Q: The target is a DUF192 domain-containing protein from Halocatena, with this sequence: MRIVHESGQVLARDVEVADRTSIFGQHPSVMGRRSIPEAYALAVRFDDQQPRTVRTPLVFMSLDVCWVCDGIVEAMTTLRPLVGHGSAVADTVLEFPAGTLDDNGVTTDDRIELRTPV

The starting antibody Fv, numbered sequentially along each chain, is: VH: QVQLVQSGGEVKKPGASVKVSCKASGYTTTLRIVSWVRQAPGQGLEWMGWINAVYSETKYAQKVQGRVSMTIDTHTSTANMELRSLRSDDTAVYYCAKDNPYPQGGQIHAAISVWGQGTTVTVSS VL: DVVMTQSPLSLPVTLGQPASISCRSSQSLLYDDGTNYLSWFQQRPGQSPRRLIYKASKRQSGVPDRFSGSGSGTDFTLKISRVEAEDVGVYYCMQNFQAPHTFGGGTKVEIK

Backbone model:
Amino acid sequence: MRIVHESGQVLARDVEVADRTSIFGQHPSVMGRRSIPEAYALAVRFDDQQPRTVRTPLVFMSLDVCWVCDGIVEAMTTLRPLVGHGSAVADTVLEFPAGTLDDNGVTTDDRIELRTPV
Amino acid sequence: QVQLVQSGGEVKKPGASVKVSCKASGYTTTLRIVSWVRQAPGQGLEWMGWINAVYSETKYAQKVQGRVSMTIDTHTSTANMELRSLRSDDTAVYYCAKDNPYPQGGQIHAAISVWGQGTTVTVSS
Amino acid sequence: DVVMTQSPLSLPVTLGQPASISCRSSQSLLYDDGTNYLSWFQQRPGQSPRRLIYKASKRQSGVPDRFSGSGSGTDFTLKISRVEAEDVGVYYCMQNFQAPHTFGGGTKVEIK
């Protein structure tokens, strides 16, 4: 699975998909780590569009976070380690290594797509 | 791409009201925060206010407070601004603009990213 | 209200030369998260504004890399490294640190 920006740039090639956040507003896969690979993303997918809070408990690196509604970037930010939090309406929350969004020129209202391999 | 398409220009007399509509098109996006900005002929940009549909909240610039109403119909992705008791100094191009929420510290810091094409309102006797 | 002051008001430039526009706020736009809530907009003649820069230094998607923003707190700068004919227009800074959001008075860039 890949995350692809409307420019054709690939934002992530190693995508872990989760169907809910669990522990205190974060998924365990990014907890207890000091880094995540450049090509990695966590995609948390929900059934509806509601405010979605992301926190960084036990996350020891900055994360780029993207709140997505119907494939369109609603909000984005970089969360600080440990004490970061952010919330926006989303049906999908994407978490990347810090710098991913800026390095690829991603901004709000851009289209982002989760593509399965052929 | 998200596009904001505004209603056509209008000529009004002092004391009348005007309603400017703003519809999102292209990629379907839910309008949650819309700002309104106006520009008098030969002048700079003046923020009029915003509406936050998530919490049904409005904030208006003091100069237009009491004369302006802003609404969003999220089903039709259409924002409306009504300015009442028009004066000649209300002659301007009126822009709608989509604000995007900032995830930290609430939605006050949303930045204007997409602008409508503008609607010319002329108030003359 | 936060007062935004731009200088210069008029900026005639030679094609291919750099241009620099200053924006000063009456209070700090630096928030507790380390972000400066300042945007730059370009308005070409007869067109609606478009965003060039947000968060003081972040370039909007599709904006050429000859545009750059810098600064923090109360002093901000927009630079055009090599002015092109299409860069003619009025440039506005705007603070989105607090409501009401407020604009600078504008800087008219023109080719001399």

A: All structures and outcomes here are computed predictions, and none comes from an experiment.

Q: The first trial is H:Asp99→Val, in CDR-H3, where the aspartate has no lasting contact with the target. What happens?

A: It ranks better and becomes the running best. The valine makes no lasting contact either, but H:Val2 now rests against the target's Asp109. Removing a negative charge may help the loop settle near an acidic surface, though any such effect is indirect.

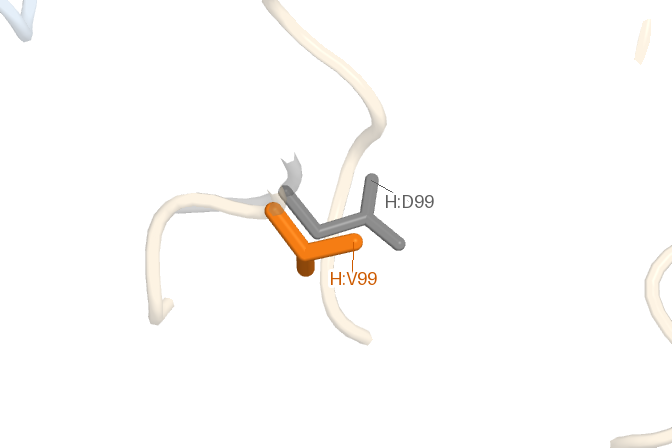
H:Asp99→Val, with no target residue near enough to draw; close-ups show old side chains in gray, new ones in orange and target residues in blue. Only one of the repeated predictions is pictured each time, with dashes for its possible hydrogen bonds; the text counts only contacts that most of the models share.

Q: Next is H:Ile108→Thr/L:Tyr37→Phe, in CDR-H3 and CDR-L1. Neither original residue engages the target. How does the pair fare?

A: It is predicted to be advantageous, and both mutations carry forward. The new side chains also stay off the target. Elsewhere, H:Lys98 replaces H:Arg32 in a salt bridge to the target's Glu74, L:Arg51 and L:Gln60 gain hydrogen bonds to the target's Thr108, and H:Val2 leaves Asp109. This rearrangement may explain the gain, but neither mutation can be credited alone.

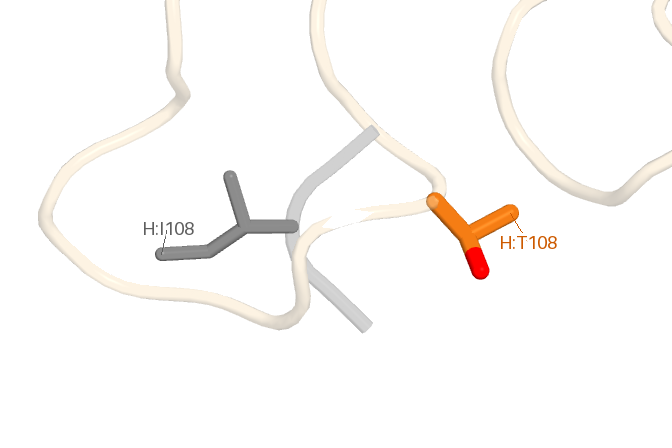
H:Ile108→Thr, with the old binder overlaid on the new pose and no target residue within drawing range.

Q: What about H:Arg32→Lys/H:Ser113→Lys? The CDR-H1 arginine hydrogen-bonds to the target's Gln49 and lies against Val89, while the CDR-H3 serine hydrogen-bonds to Asp109.

A: The pair is predicted to be tolerated, leaving the running best unchanged. The pose shifts: H:Lys32 stays by Val89 and bridges to Glu74, and H:Lys113 bonds to the target's Thr108. H:Thr28 and H:Thr29 gain contacts, but H:Lys98 loses Glu74, H:Asn100 loses its bond to Asp109 and L:Arg51 its bond to Thr108. Gains and losses appear to cancel.

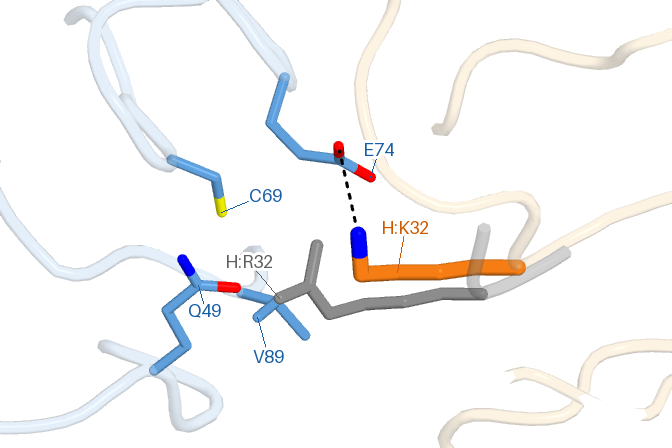
H:Arg32→Lys, with target residues Gln49, Cys69, Glu74 and Val89.

Q: H:Thr28 in CDR-H1 sits against the target's Asp70. What does H:Thr28→Ser do?

A: The ranking hardly moves, and threonine stays. Serine only grazes the target's Ile72, while H:Asn100 gains a hydrogen bond to the Glu74 backbone. The threonine's methyl group seems to matter little.

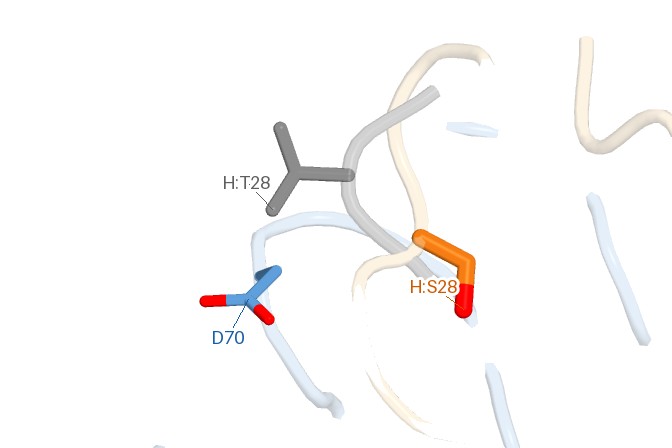
H:Thr28→Ser, beside the target's Asp70.

Q: L:Lys58→Tyr replaces a CDR-L2 lysine that forms a salt bridge with the target's Asp102. What is the result?

A: It is predicted to be tolerated, but is not kept. Tyrosine merely brushes Asp102, and H:Arg32 regains its bridge to Glu74. Either that compensates, or the original charge pair contributes little, as is common for solvent-exposed salt bridges.

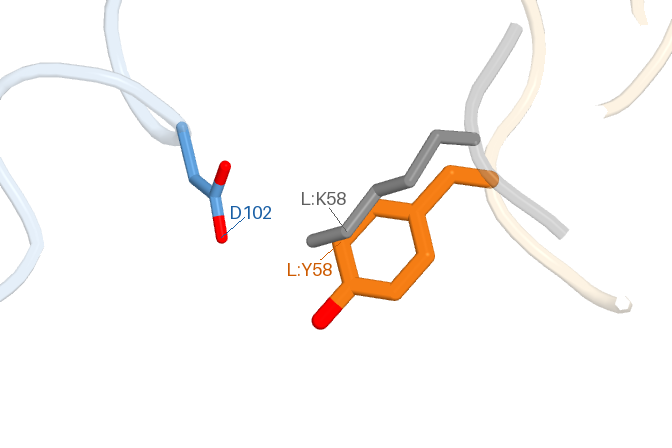
L:Lys58→Tyr, beside the target's Asp102.

Q: And H:Tyr55→Met, in CDR-H2, where the tyrosine just reaches the target's Pro51?

A: It ranks level with the running best, so tyrosine remains. Methionine has no persistent contact, which suggests that the light touch on Pro51 is dispensable.

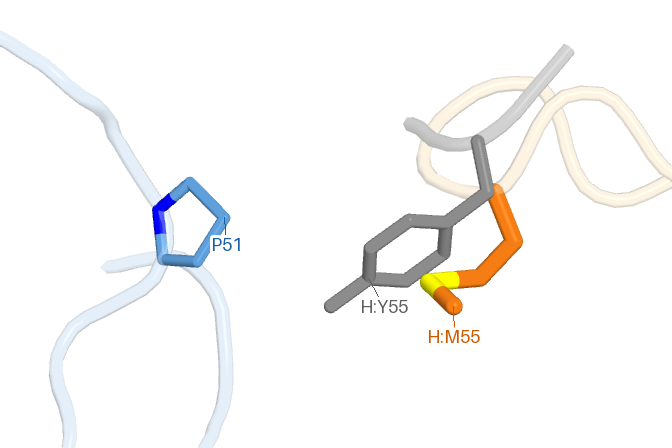
H:Tyr55→Met, near the target's Pro51.

Q: In CDR-H1, H:Thr29 skims the target's Ile72 and Glu74. How does H:Thr29→Pro do?

A: This mutation ranks better and joins the running best. Proline nestles against Cys69, Ile72 and Glu74, and H:Val2 now meets Ile72 and Asp109. The compact, nonpolar ring probably suits the patch formed by Cys69 and Ile72, and its restricted backbone may steady the loop.

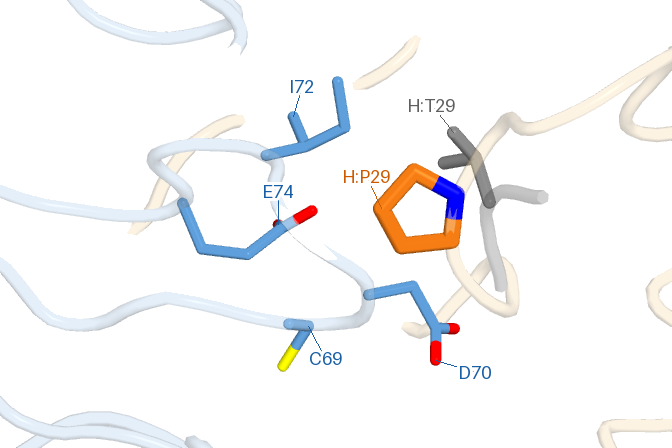
H:Thr29→Pro, with target residues Cys69, Asp70, Ile72 and Glu74.

Q: H:Gln107→Gly removes a CDR-H3 side chain that has no stable hold on the target. Does it matter?

A: The predicted effect is neutral, and glutamine is retained. Glycine makes no stable contact either, so this side chain seems unimportant to the interface.

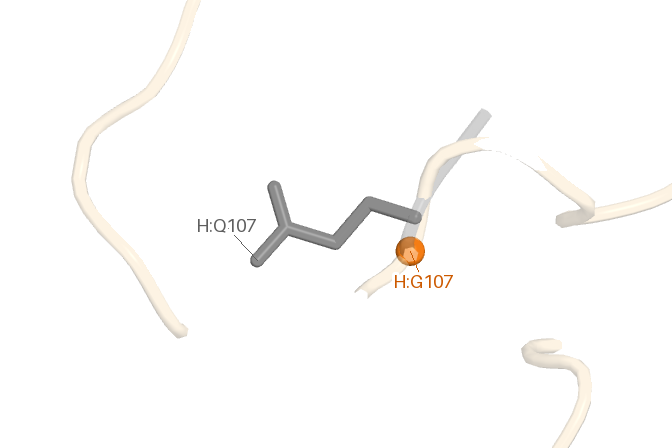
H:Gln107→Gly, with no target residue close enough to show.

Q: H:Asn100 in CDR-H3 lies against the target's Thr108 and hydrogen-bonds to both it and Asp109. What comes of H:Asn100→His?

A: It is predicted to be damaging and is dropped. Histidine touches Glu74, Thr108 and Asp109, bonding to Asp109 and the Glu74 backbone. However, H:Lys98 and H:Pro29 lose Glu74, and H:Val2 loses Ile72. The larger ring probably makes its contacts at its neighbors' expense.

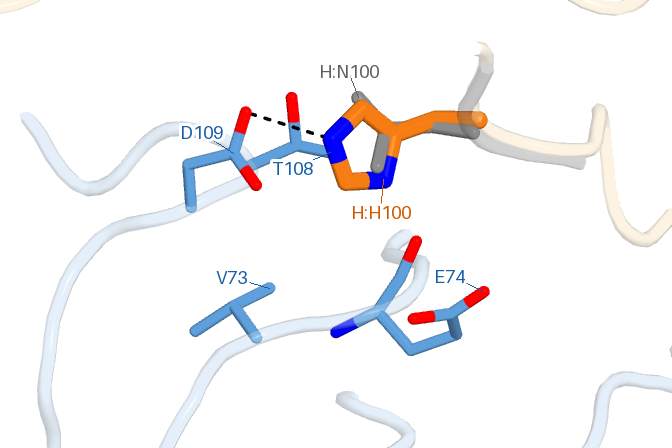
H:Asn100→His, with target residues Val73, Glu74, Thr108 and Asp109.

Q: At the end of CDR-H3, H:Val114 makes glancing contact with the target's Asp109. What about H:Val114→Tyr?

A: The design ranks worse, so valine stays. Tyrosine presses more fully against Asp109, but H:Val2 comes off Ile72, and H:Pro29 off Cys69 and Glu74. The added bulk may push that part of the heavy chain away from the target.

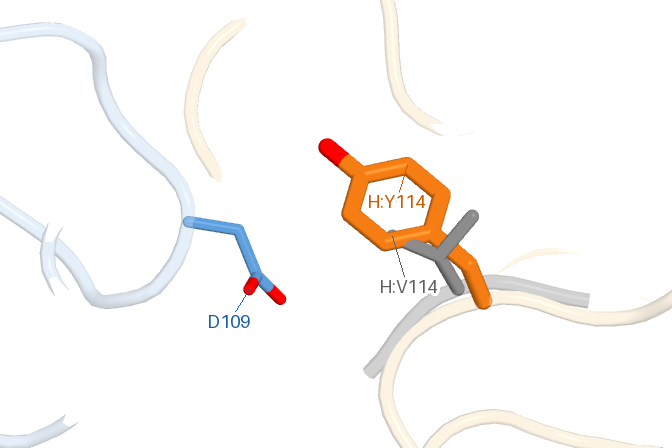
H:Val114→Tyr, beside the target's Asp109.

Q: Now H:Pro29→Glu/H:Ser113→Thr. The proline sits against the target's Cys69, Ile72 and Glu74, and the serine bonds to Asp109. What is predicted?

A: Together they are predicted to be damaging, and neither is kept. Threonine preserves the Asp109 bond, but glutamate only skims Asp70 and Ile72. H:Val2 loses its contacts and H:Lys98 its bridge to Glu74, although H:Arg32 and H:Pro101 now reach that residue. A negative charge between Asp70 and Glu74, replacing a snug ring, is the likelier cause, but this trial cannot separate the mutations.

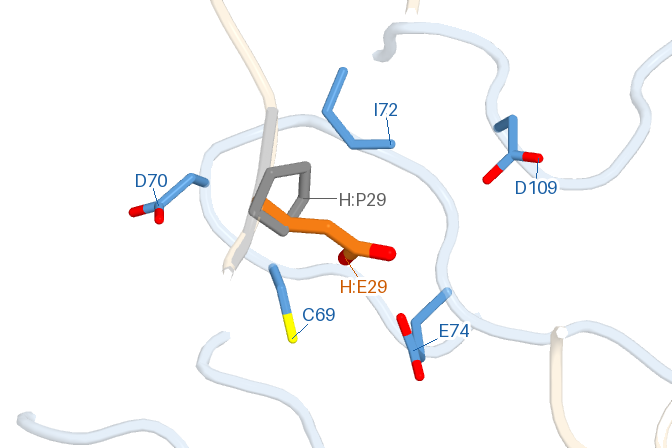
H:Pro29→Glu, with target residues Cys69, Asp70, Ile72, Glu74 and Asp109.

Q: H:Asn100→Arg changes the asparagine that bonds to the target's Thr108 and Asp109. How does it compare?

A: It ranks far worse and is discarded. Arginine forms a salt bridge with Asp109 and touches Thr108 without bonding to it. H:Tyr27 gains Ile72 and H:Arg32 bridges to Glu74, but H:Val2 loses Ile72 and Asp109, and H:Pro29 loses Cys69. As with histidine, the side chain is probably too large here, despite its complementary charge.

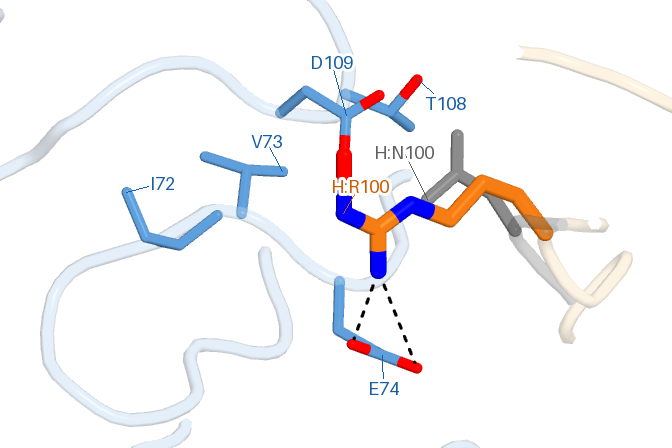
H:Asn100→Arg, with target residues Ile72, Val73, Glu74, Thr108 and Asp109.

Q: Consider H:Lys98→Asn/H:Val114→His, both in CDR-H3. The lysine bridges to the target's Glu74 and Asp109, and the valine grazes Asp109. What follows?

A: The pair is predicted to be severely damaging, so the running best stands. Both new residues hydrogen-bond to Asp109, but the lysine's salt bridges are gone, even as H:Arg32 picks up Glu74. H:Val2 loses Ile72, H:Pro29 loses Glu74, and L:Tyr54 loses its bond to the target's Thr108 backbone. Lost charge pairing and another ring at H:114 could both contribute.

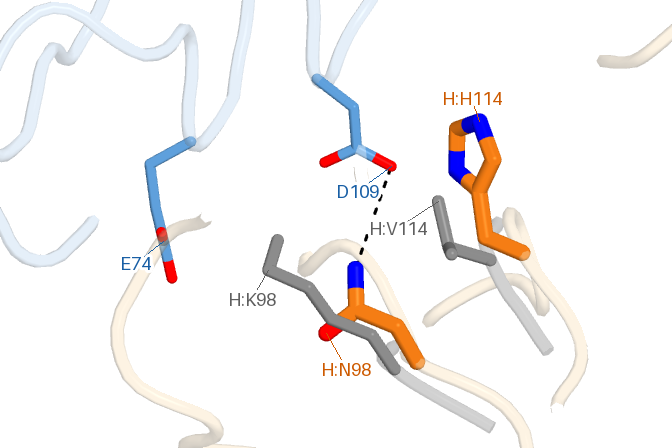
H:Lys98→Asn/H:Val114→His, with target residues Glu74 and Asp109.

Q: What of H:Arg32→Phe/H:Ser113→Asn? The arginine lies against the target's Gln49 and Val89, bonding to Gln49, and the serine bonds to Asp109.

A: This pair is predicted to be advantageous and becomes the running best. Phenylalanine gives up the hydrogen bond but covers Gln49 and Val89, while asparagine keeps the Asp109 bond and adds one to the target's Thr108 backbone. H:Pro29 trades Glu74 for Asp70, H:Pro101 meets Glu74, H:Lys98 settles against Asp109, and H:Asn100 loses its Thr108 bond. Nonpolar cover for Val89 and the added backbone bond are both plausible causes, though neither is isolated.

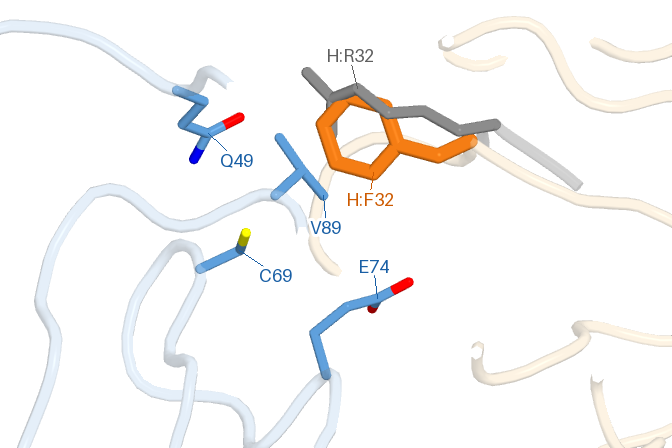
H:Arg32→Phe, with target residues Gln49, Cys69, Glu74 and Val89.

Q: Which design is best overall?

A: The one carrying H:Thr29→Pro/H:Arg32→Phe/H:Asp99→Val/H:Ile108→Thr/H:Ser113→Asn/L:Tyr37→Phe. It ranks far better than the start, and its interface is predicted with confidence. Its sequence is: VH: QVQLVQSGGEVKKPGASVKVSCKASGYTPTLFIVSWVRQAPGQGLEWMGWINAVYSETKYAQKVQGRVSMTIDTHTSTANMELRSLRSDDTAVYYCAKVNPYPQGGQTHAAINVWGQGTTVTVSS VL: DVVMTQSPLSLPVTLGQPASISCRSSQSLLYDDGTNFLSWFQQRPGQSPRRLIYKASKRQSGVPDRFSGSGSGTDFTLKISRVEAEDVGVYYCMQNFQAPHTFGGGTKVEIK

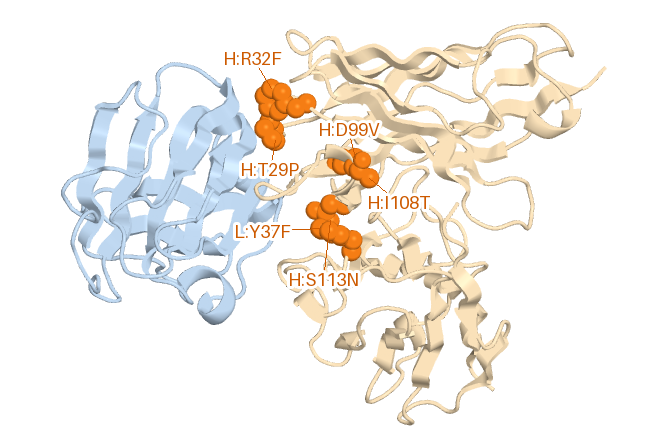
The final complex, with the target in pale blue, the binder in pale orange and side chains that differ from the start as orange spheres.

Q: What does this target want from a binder?

A: The predictions favor a positive charge at H:98, between the target's Glu74 and Asp109, and modest polar side chains such as asparagine at H:100 and H:113, bonding to Asp109 and nearby backbone. They favor proline at H:29 against Cys69 and Ile72, with H:Val2 alongside. Phenylalanine at H:32 appears to suit Val89, though its support comes from a paired mutation.

Other contacts in the model are never varied. H:Pro103 lies on the target's strands around Trp67, Ala75 and Thr77, with a backbone bond to Ser87, and H:Gln104 bonds to Thr77. L:Arg51, L:Tyr54, L:Gln60 and L:Ser61 supply hydrogen bonds to the target's loop around Thr107 and Thr108.

The substitutions at H:28, H:55, H:107 and L:58 make little difference. The predictions disfavor bulk at H:100 and H:114, and probably also an acid at H:29 or losing the charge at H:98. Every trial that ranks worse pulls H:Val2 off Ile72 and disturbs the contacts at H:29, so a new interaction should be weighed against what it displaces.